# Reading a nanobody interface on 7,8-dihydroneopterin aldolase

The surface our nanobody covers on 7,8-dihydroneopterin aldolase, an enzyme of folate biosynthesis, is mostly helical. Alanine, phenylalanine and leucine form a nonpolar patch there, with several glutamines and a few charged residues alongside.

Target sequence: MDKVYVTGLKVDAYIGVYDWEHEQTQPLILDLEMDWDHRKAAESEQLNDALDYDALSQAVIQFIQARPRALIETIAEEVAQLILQQFKTPRVRVKVAKPQAVPAAQYTAVEIVRSQVR

Starting nanobody: DVQLVESGGGLVQPGGSLRLSCAASGFTSDTWLMGWFRQAPGKEREFIGAIFVLVGIPFYAISEKGRFTISRDNSKNTLYLQMNSLRPEDTAVYYCAKSDEVLKDPYKDYDYWGQGTLVTVSS

Numbering runs sequentially along each chain, without an antibody scheme. In the binder's first recognition loop, CDR1, Trp32 rests against target Ala59, Leu82 and Gln86 and hydrogen-bonds to target Gln62. In CDR2, Phe52, Val55 and Ile57 surround target Phe63, while Leu54 lies along target Gln85 and Gln86. CDR3 reaches target Gln58, Ala59 and Gln62.

Every structure here is predicted, and every effect on binding is assessed from those models rather than measured. We follow a ranked series of candidates, each made from and compared with the working design, the best one so far. Changes always refer to the binder.

## 1. L33S+Y107S

This candidate is predicted to bind far more weakly than the starting design. Binder Leu33 in CDR1 only grazes target Gln62, and Tyr107 in CDR3 only grazes target Gln65 and Ala66, yet with two serines the model finds no reliable binding position. One or both large side chains may support the loops themselves.

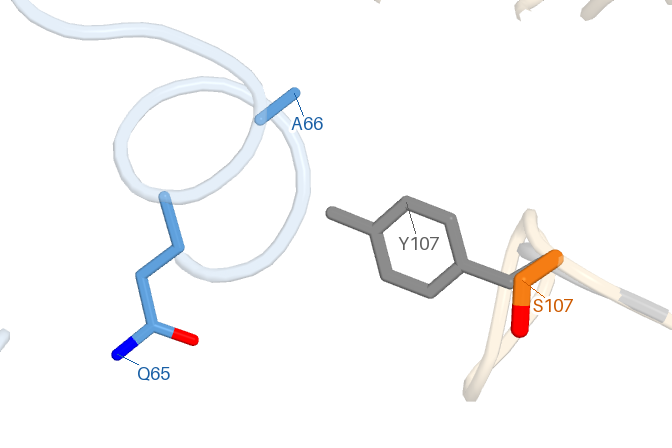
Y107S is overlaid on the earlier pose near target Gln65 and Ala66, with the old side chain gray, the new one orange and target residues blue. Only one of the repeated predictions is pictured each time, with dashes for its possible hydrogen bonds; the description keeps to bonds found in a majority of the models.

## 2. L33F+L54D

L33F+L54D greatly weakens the predicted association, leaving the binder's placement uncertain. Aspartate puts a short, charged side chain where Leu54 lies against target Gln85 and Gln86, and burying a charge is costly. Phenylalanine also adds bulk near target Gln62, so either change could be responsible.

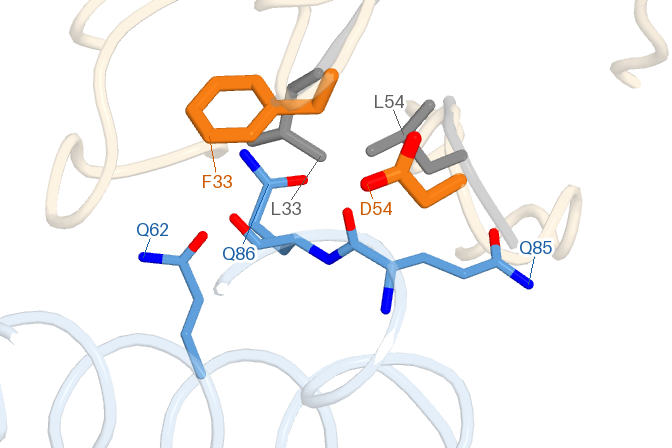
L54D and L33F are overlaid on the earlier pose beside target Gln62, Gln85 and Gln86.

## 3. L54T+P58A

In the model, this candidate performs far worse than the working design, and no dependable complex emerges. Threonine may be too short to replace leucine against target Gln85 and Gln86. Binder Pro58 scarcely meets target Arg67, but losing its ring could loosen CDR2.

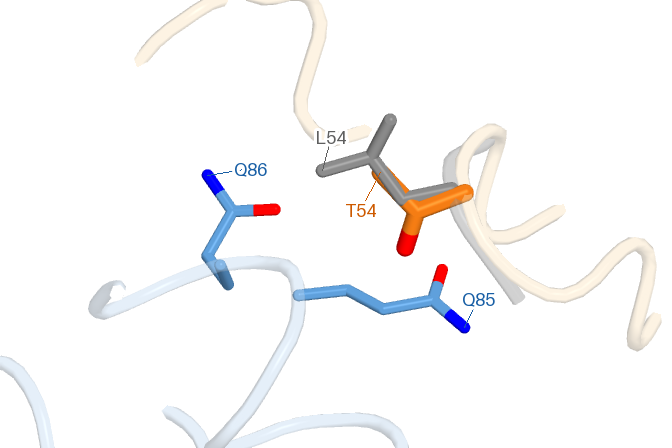
L54T is overlaid on the earlier pose next to target Gln85 and Gln86.

## 4. F52L+P58R

With F52L+P58R in place, the binder is predicted to fall far short of the working design. Leucine removes the aromatic ring that covers target Phe63 and Ala66, while arginine brings a positive charge near target Arg67. Both are plausible costs, though the new complex is too uncertain to read.

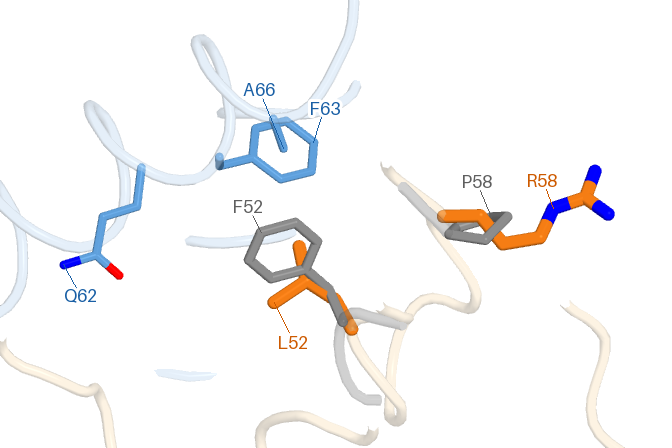
F52L and P58R are shown with target Gln62, Phe63 and Ala66.

## 5. L33I+F52I

This pair also fares far worse in the prediction, again without a trustworthy placement. Both positions stay hydrophobic, which suggests that shape matters: branched isoleucine may fit poorly at binder position 33, or fail to replace a flat ring against target Phe63 and Ala66. The starting sequence remains the working design.

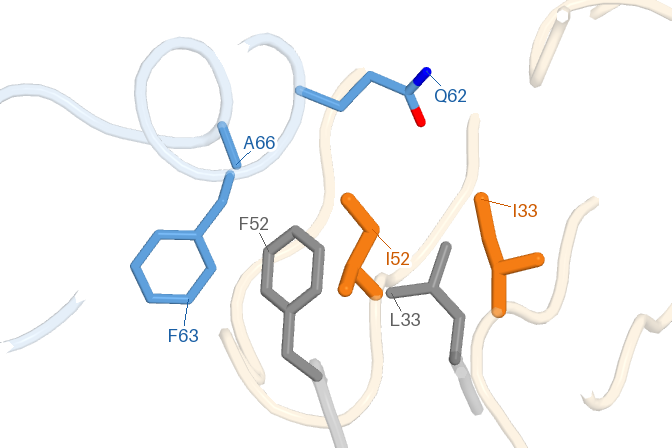
F52I and L33I appear beside target Gln62, Phe63 and Ala66.

## 6. L54M+L103P

With L54M+L103P, the modelled complex seems much more tightly bound. Flexible, nonpolar Met54 keeps leucine's contacts with target Gln85 and Gln86. In CDR3, Pro103 retains the backbone hydrogen bond to target Gln62 and now also presses against that residue, as does binder Val102. Proline may steady the loop, although we cannot separate the two changes. Both are carried forward.

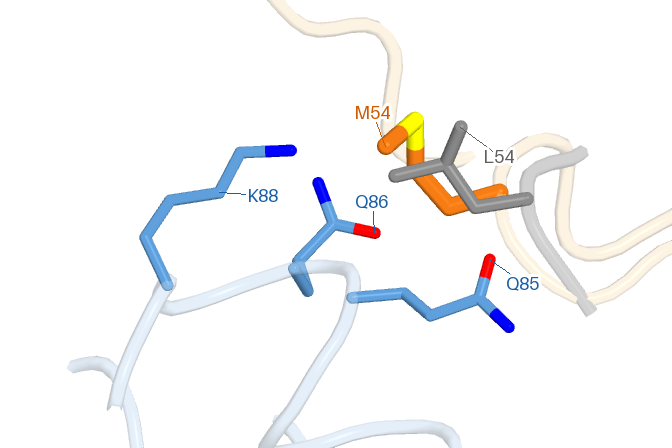
L54M is shown with target Gln85, Gln86 and Lys88.

## 7. P103H+Y107R

This candidate is predicted to bind more tightly than the working design. His103 trades proline's contacts with target Gln62 for a hydrogen bond to target Asp54 and packing against target Gln58. Arg107, a long hydrogen-bond donor, bonds to the backbone of target Ala66, a residue that tyrosine only brushes.

Elsewhere, the backbones of binder Thr31 and Val102 gain bonds to target Gln86 and Gln62, respectively. Val102 shifts some packing from target Gln62 to Ala55, and binder Ile57 leaves target Arg67. The added hydrogen bonds plausibly outweigh the losses, and both changes join the working design.

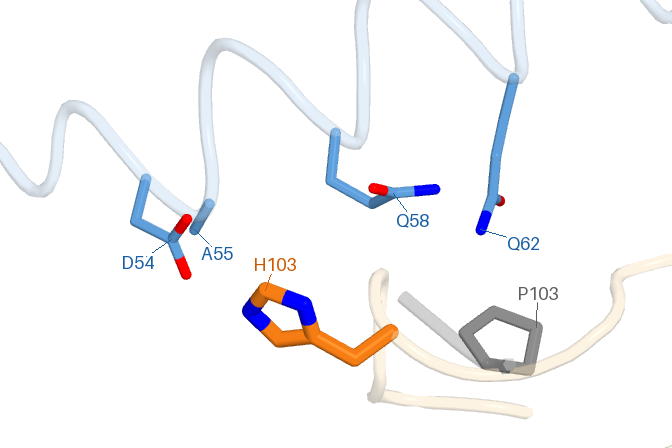
P103H is shown with target Asp54, Ala55, Gln58 and Gln62, with the old binder overlaid on the new pose.

## 8. K104Q+R107F

Relative to the working design, K104Q+R107F weakens the predicted association. Gln104 keeps lysine's backbone bond to target Gln62, but the Phe107 ring cannot replace arginine's bond to target Ala66. That loss is the likelier cause, despite a new contact between binder Phe59 and target Arg67.

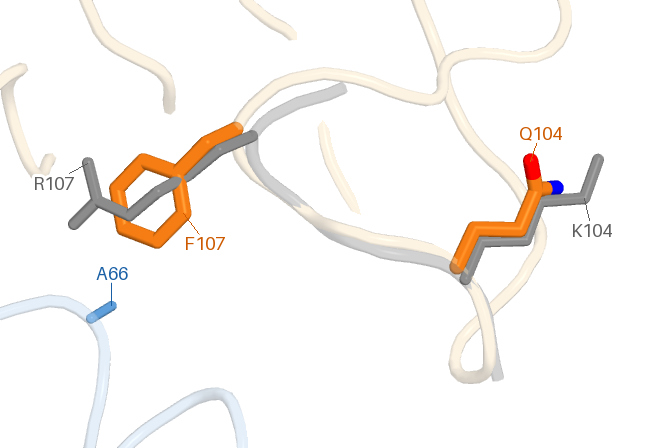
K104Q and R107F are drawn with target Ala66.

## 9. W32V+M54N

Against the target, this candidate is computed to perform far worse, with no convincing binding position. Valine is probably too small to span target Ala59, Leu82 and Gln86 as Trp32 does, and its side chain cannot bond to target Gln62. Asparagine also makes binder position 54 shorter and more polar.

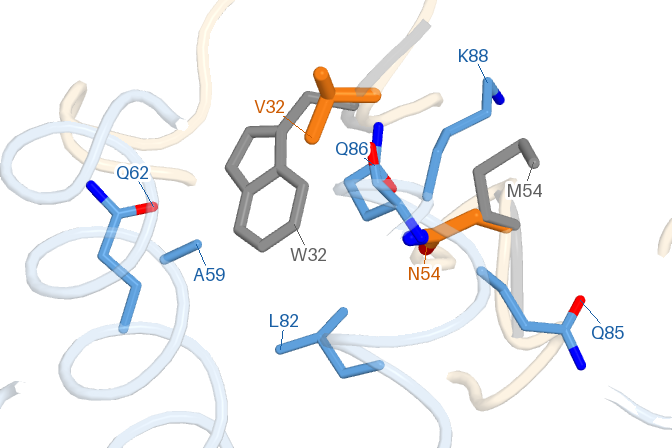
W32V and M54N are overlaid on the earlier pose among target Ala59, Gln62, Leu82, Gln85, Gln86 and Lys88.

## 10. K104R+P106I

With K104R+P106I in place, the binder is predicted to outperform the working design. Binder Pro106 sits against target Gln62, whereas Ile106 also reaches target Ala66, a suitable nonpolar partner.

The hydrogen bonds to target Gln62 rearrange: binder Trp32, Val102 and position 104 lose theirs, while His103 gains one through its backbone. Val102 also leaves target Ala55. Since Arg104 hardly meets the target, isoleucine's wider coverage is a reasonable but unproven explanation. Both changes are carried forward.

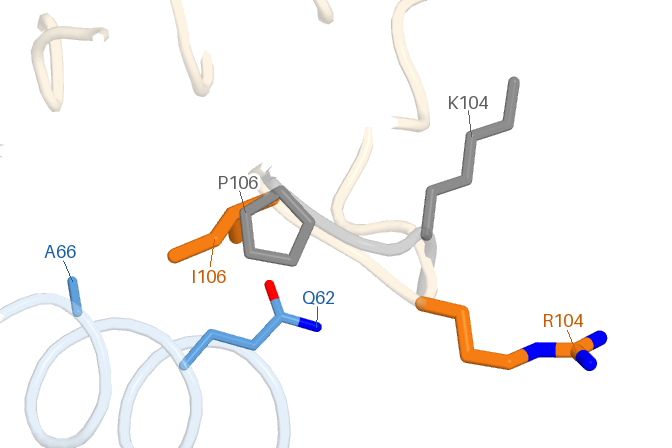
P106I and K104R appear with target Gln62 and Ala66.

## 11. M54E+V102I

This candidate fares worse than the working design in the prediction. Glu54 still lies along target Gln85 and Gln86, and Ile102 along target Gln58 and Ala59. Binder Ile102 and Trp32 even gain hydrogen bonds to target Gln62. The contacts do not explain the decline, though partly burying glutamate's charge might.

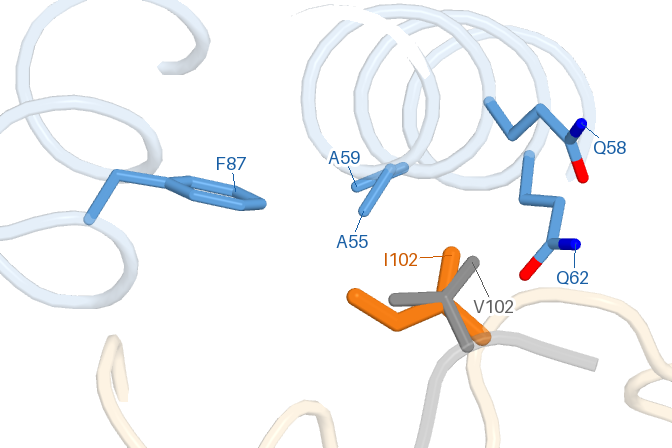
V102I is shown among target Ala55, Gln58, Ala59, Gln62 and Phe87.

## 12. T31S+R104L

With T31S+R104L, the modelled complex seems more loosely bound. Ser31 in CDR1 preserves the backbone bond to target Gln86, and Leu104, like arginine, only skims the target. A methyl group and a positive charge are gone, but the contacts offer no clear reason for the result.

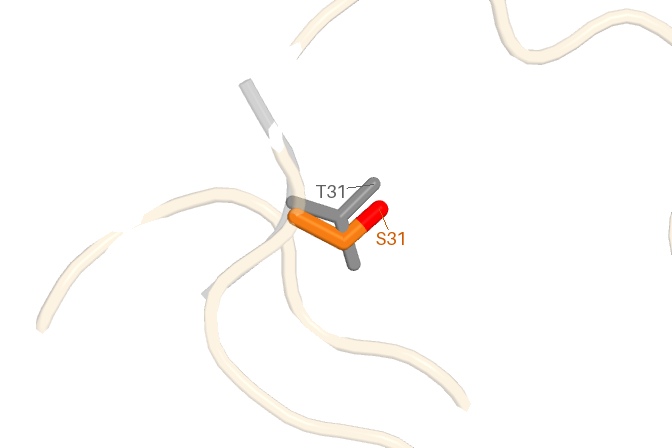
T31S is shown with no target residue close enough to draw.

## 13. V55Q+P58E

This candidate is expected to bind more weakly than the working design. Binder Val55 nestles among target Phe63, Gln81, Leu82 and Gln85. Glutamine keeps the packing against target Phe63 and Leu82 and hydrogen-bonds to target Gln85, while the Glu58 backbone bonds to target Arg67. These gains may not repay placing an amide on a nonpolar patch and losing the bond from binder Thr31 to target Gln86.

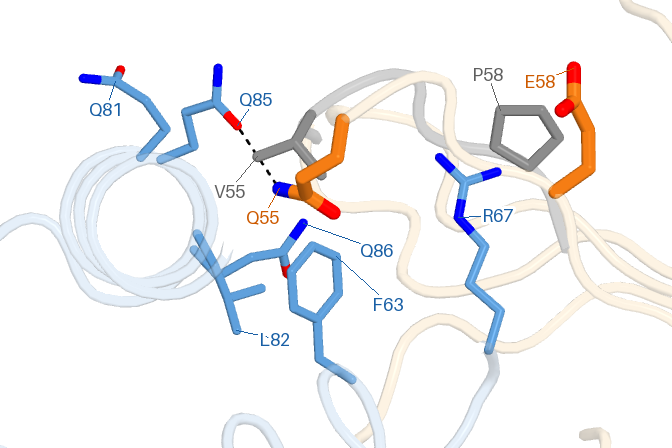
V55Q and P58E are drawn with target Phe63, Arg67, Gln81, Leu82, Gln85 and Gln86.

## 14. R104K+R107Y

R104K+R107Y, which restores two starting residues, weakens the predicted association. Binder Lys104, Trp32 and Val102 regain hydrogen bonds to target Gln62 as His103 loses its own, and Tyr107 lacks arginine's bond to target Ala66. As in candidate 8, this points toward a useful role for Arg107.

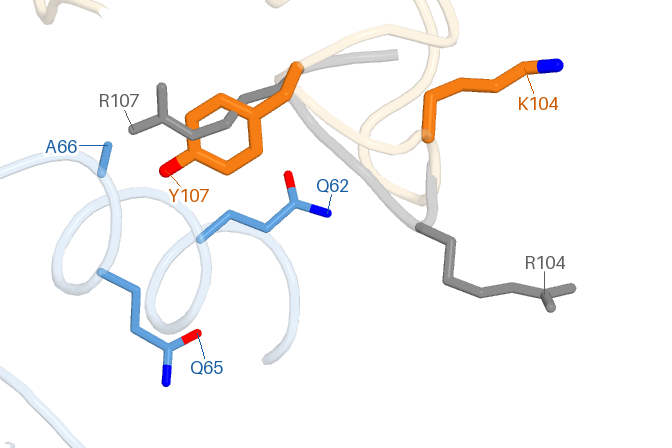
R107Y and R104K appear beside target Gln62, Gln65 and Ala66.

## 15. T31Q+I106H

In the model, this candidate performs far worse than the working design. Gln31 maintains the backbone bond to target Gln86. His106, however, gives up isoleucine's close fit against target Gln62 and Ala66, and binder Arg107 loses its bond to the latter. The damage therefore appears to lie in CDR3.

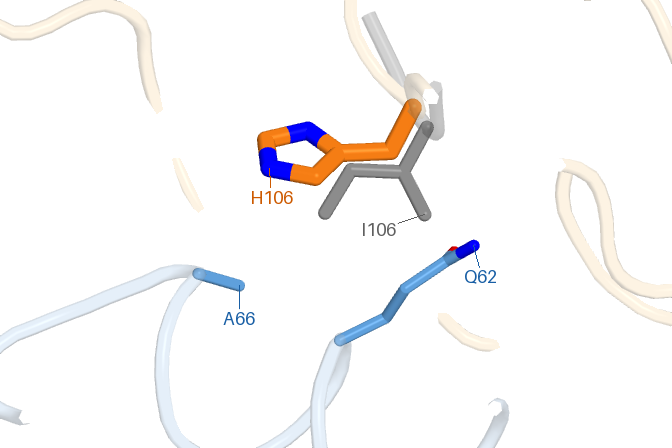
I106H is shown with target Gln62 and Ala66.

## 16. V55M+I106Q

With V55M+I106Q in place, the binder is predicted to underperform by a wide margin. The longer Met55 exchanges target Gln85 for Glu78, while binder Ile57 shifts from target Glu78 to Arg67. Gln106 bonds to the backbone of target Gln62 but no longer covers target Ala66. Binder Thr31 and Arg107 both lose their hydrogen bonds, suggesting a disturbed fit across the interface.

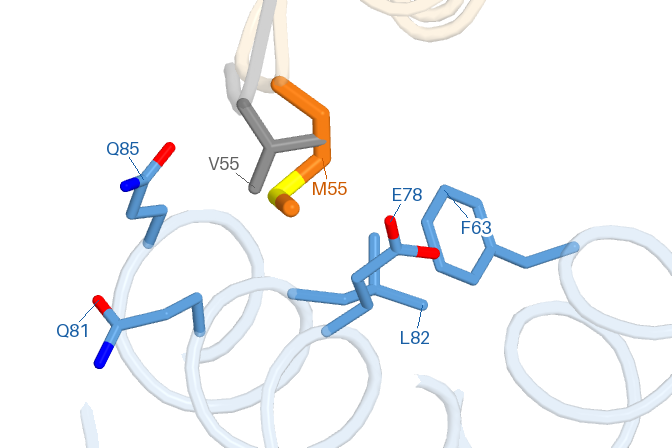
V55M is drawn among target Phe63, Glu78, Gln81, Leu82 and Gln85.

## 17. W32L+F52Y

This candidate fares far worse in the prediction and cannot be placed reliably. Leucine offers less surface than tryptophan to target Ala59, Leu82 and Gln86, while tyrosine adds a hydroxyl to the ring that meets nonpolar target Phe63 and Ala66. Either could spoil the fit.

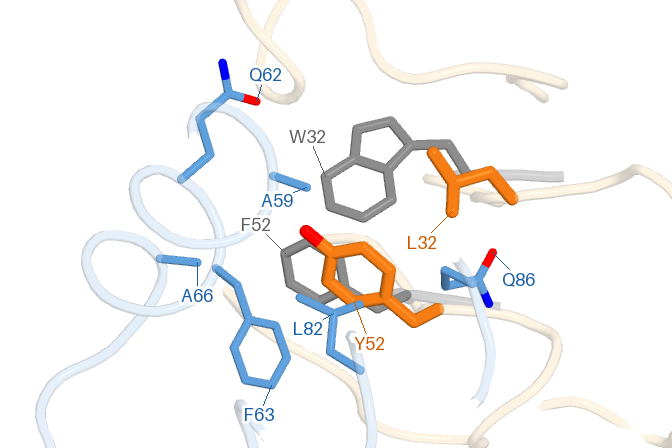
F52Y and W32L are shown with target Ala59, Gln62, Phe63, Ala66, Leu82 and Gln86.

## What this target wants from a binder

The best design overall is candidate 10: DVQLVESGGGLVQPGGSLRLSCAASGFTSDTWLMGWFRQAPGKEREFIGAIFVMVGIPFYAISEKGRFTISRDNSKNTLYLQMNSLRPEDTAVYYCAKSDEVHRDIRKDYDYWGQGTLVTVSS

It differs from the start by L54M+L103H+K104R+P106I+Y107R and is predicted to bind far better, with a confidently modelled interface.

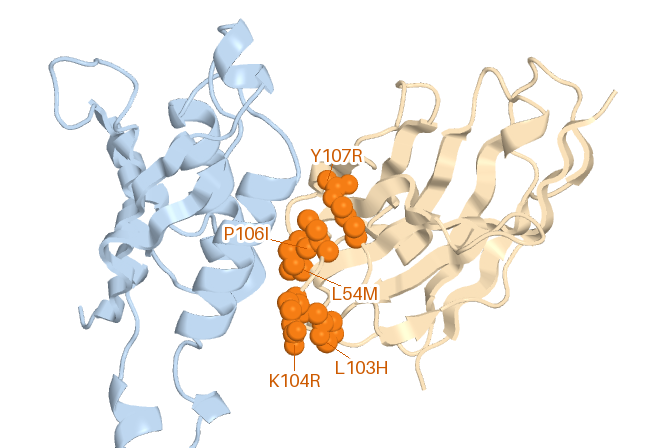
The whole final complex shows the target in pale blue, the binder in pale orange and the side chains that differ from the start as orange spheres.

The predictions favor a hydrophobic core built from CDR1 and CDR2. That means a large aromatic, Trp32, over target Ala59 and Leu82, with Phe52, compact Val55 and Ile57 around target Phe63, and Phe59 against target Ala66. At binder position 54, they favor a long, uncharged side chain such as methionine beside target Gln85 and Gln86.

In CDR3, they favor aliphatic Val102 against target Gln58 and Ala59, aliphatic Ile106 across target Gln62 and Ala66, and a long donor, Arg107, reaching the backbone of target Ala66. Binder Thr31 and His103 add backbone bonds to target Gln86 and Gln62, respectively, while the role of Arg104 remains unclear.

Because every candidate pairs two changes, these single-position preferences are inferences. The predictions disfavor candidates that replace the aromatics at binder positions 32 and 52, put polar or charged side chains at 54, 55 or 106, or remove Arg107. Those altering binder Leu33 or Pro58 also fare poorly, although both residues make little contact. Above all, the models favor preserving the nonpolar fit, since extra hydrogen bonds alone do not ensure a better design.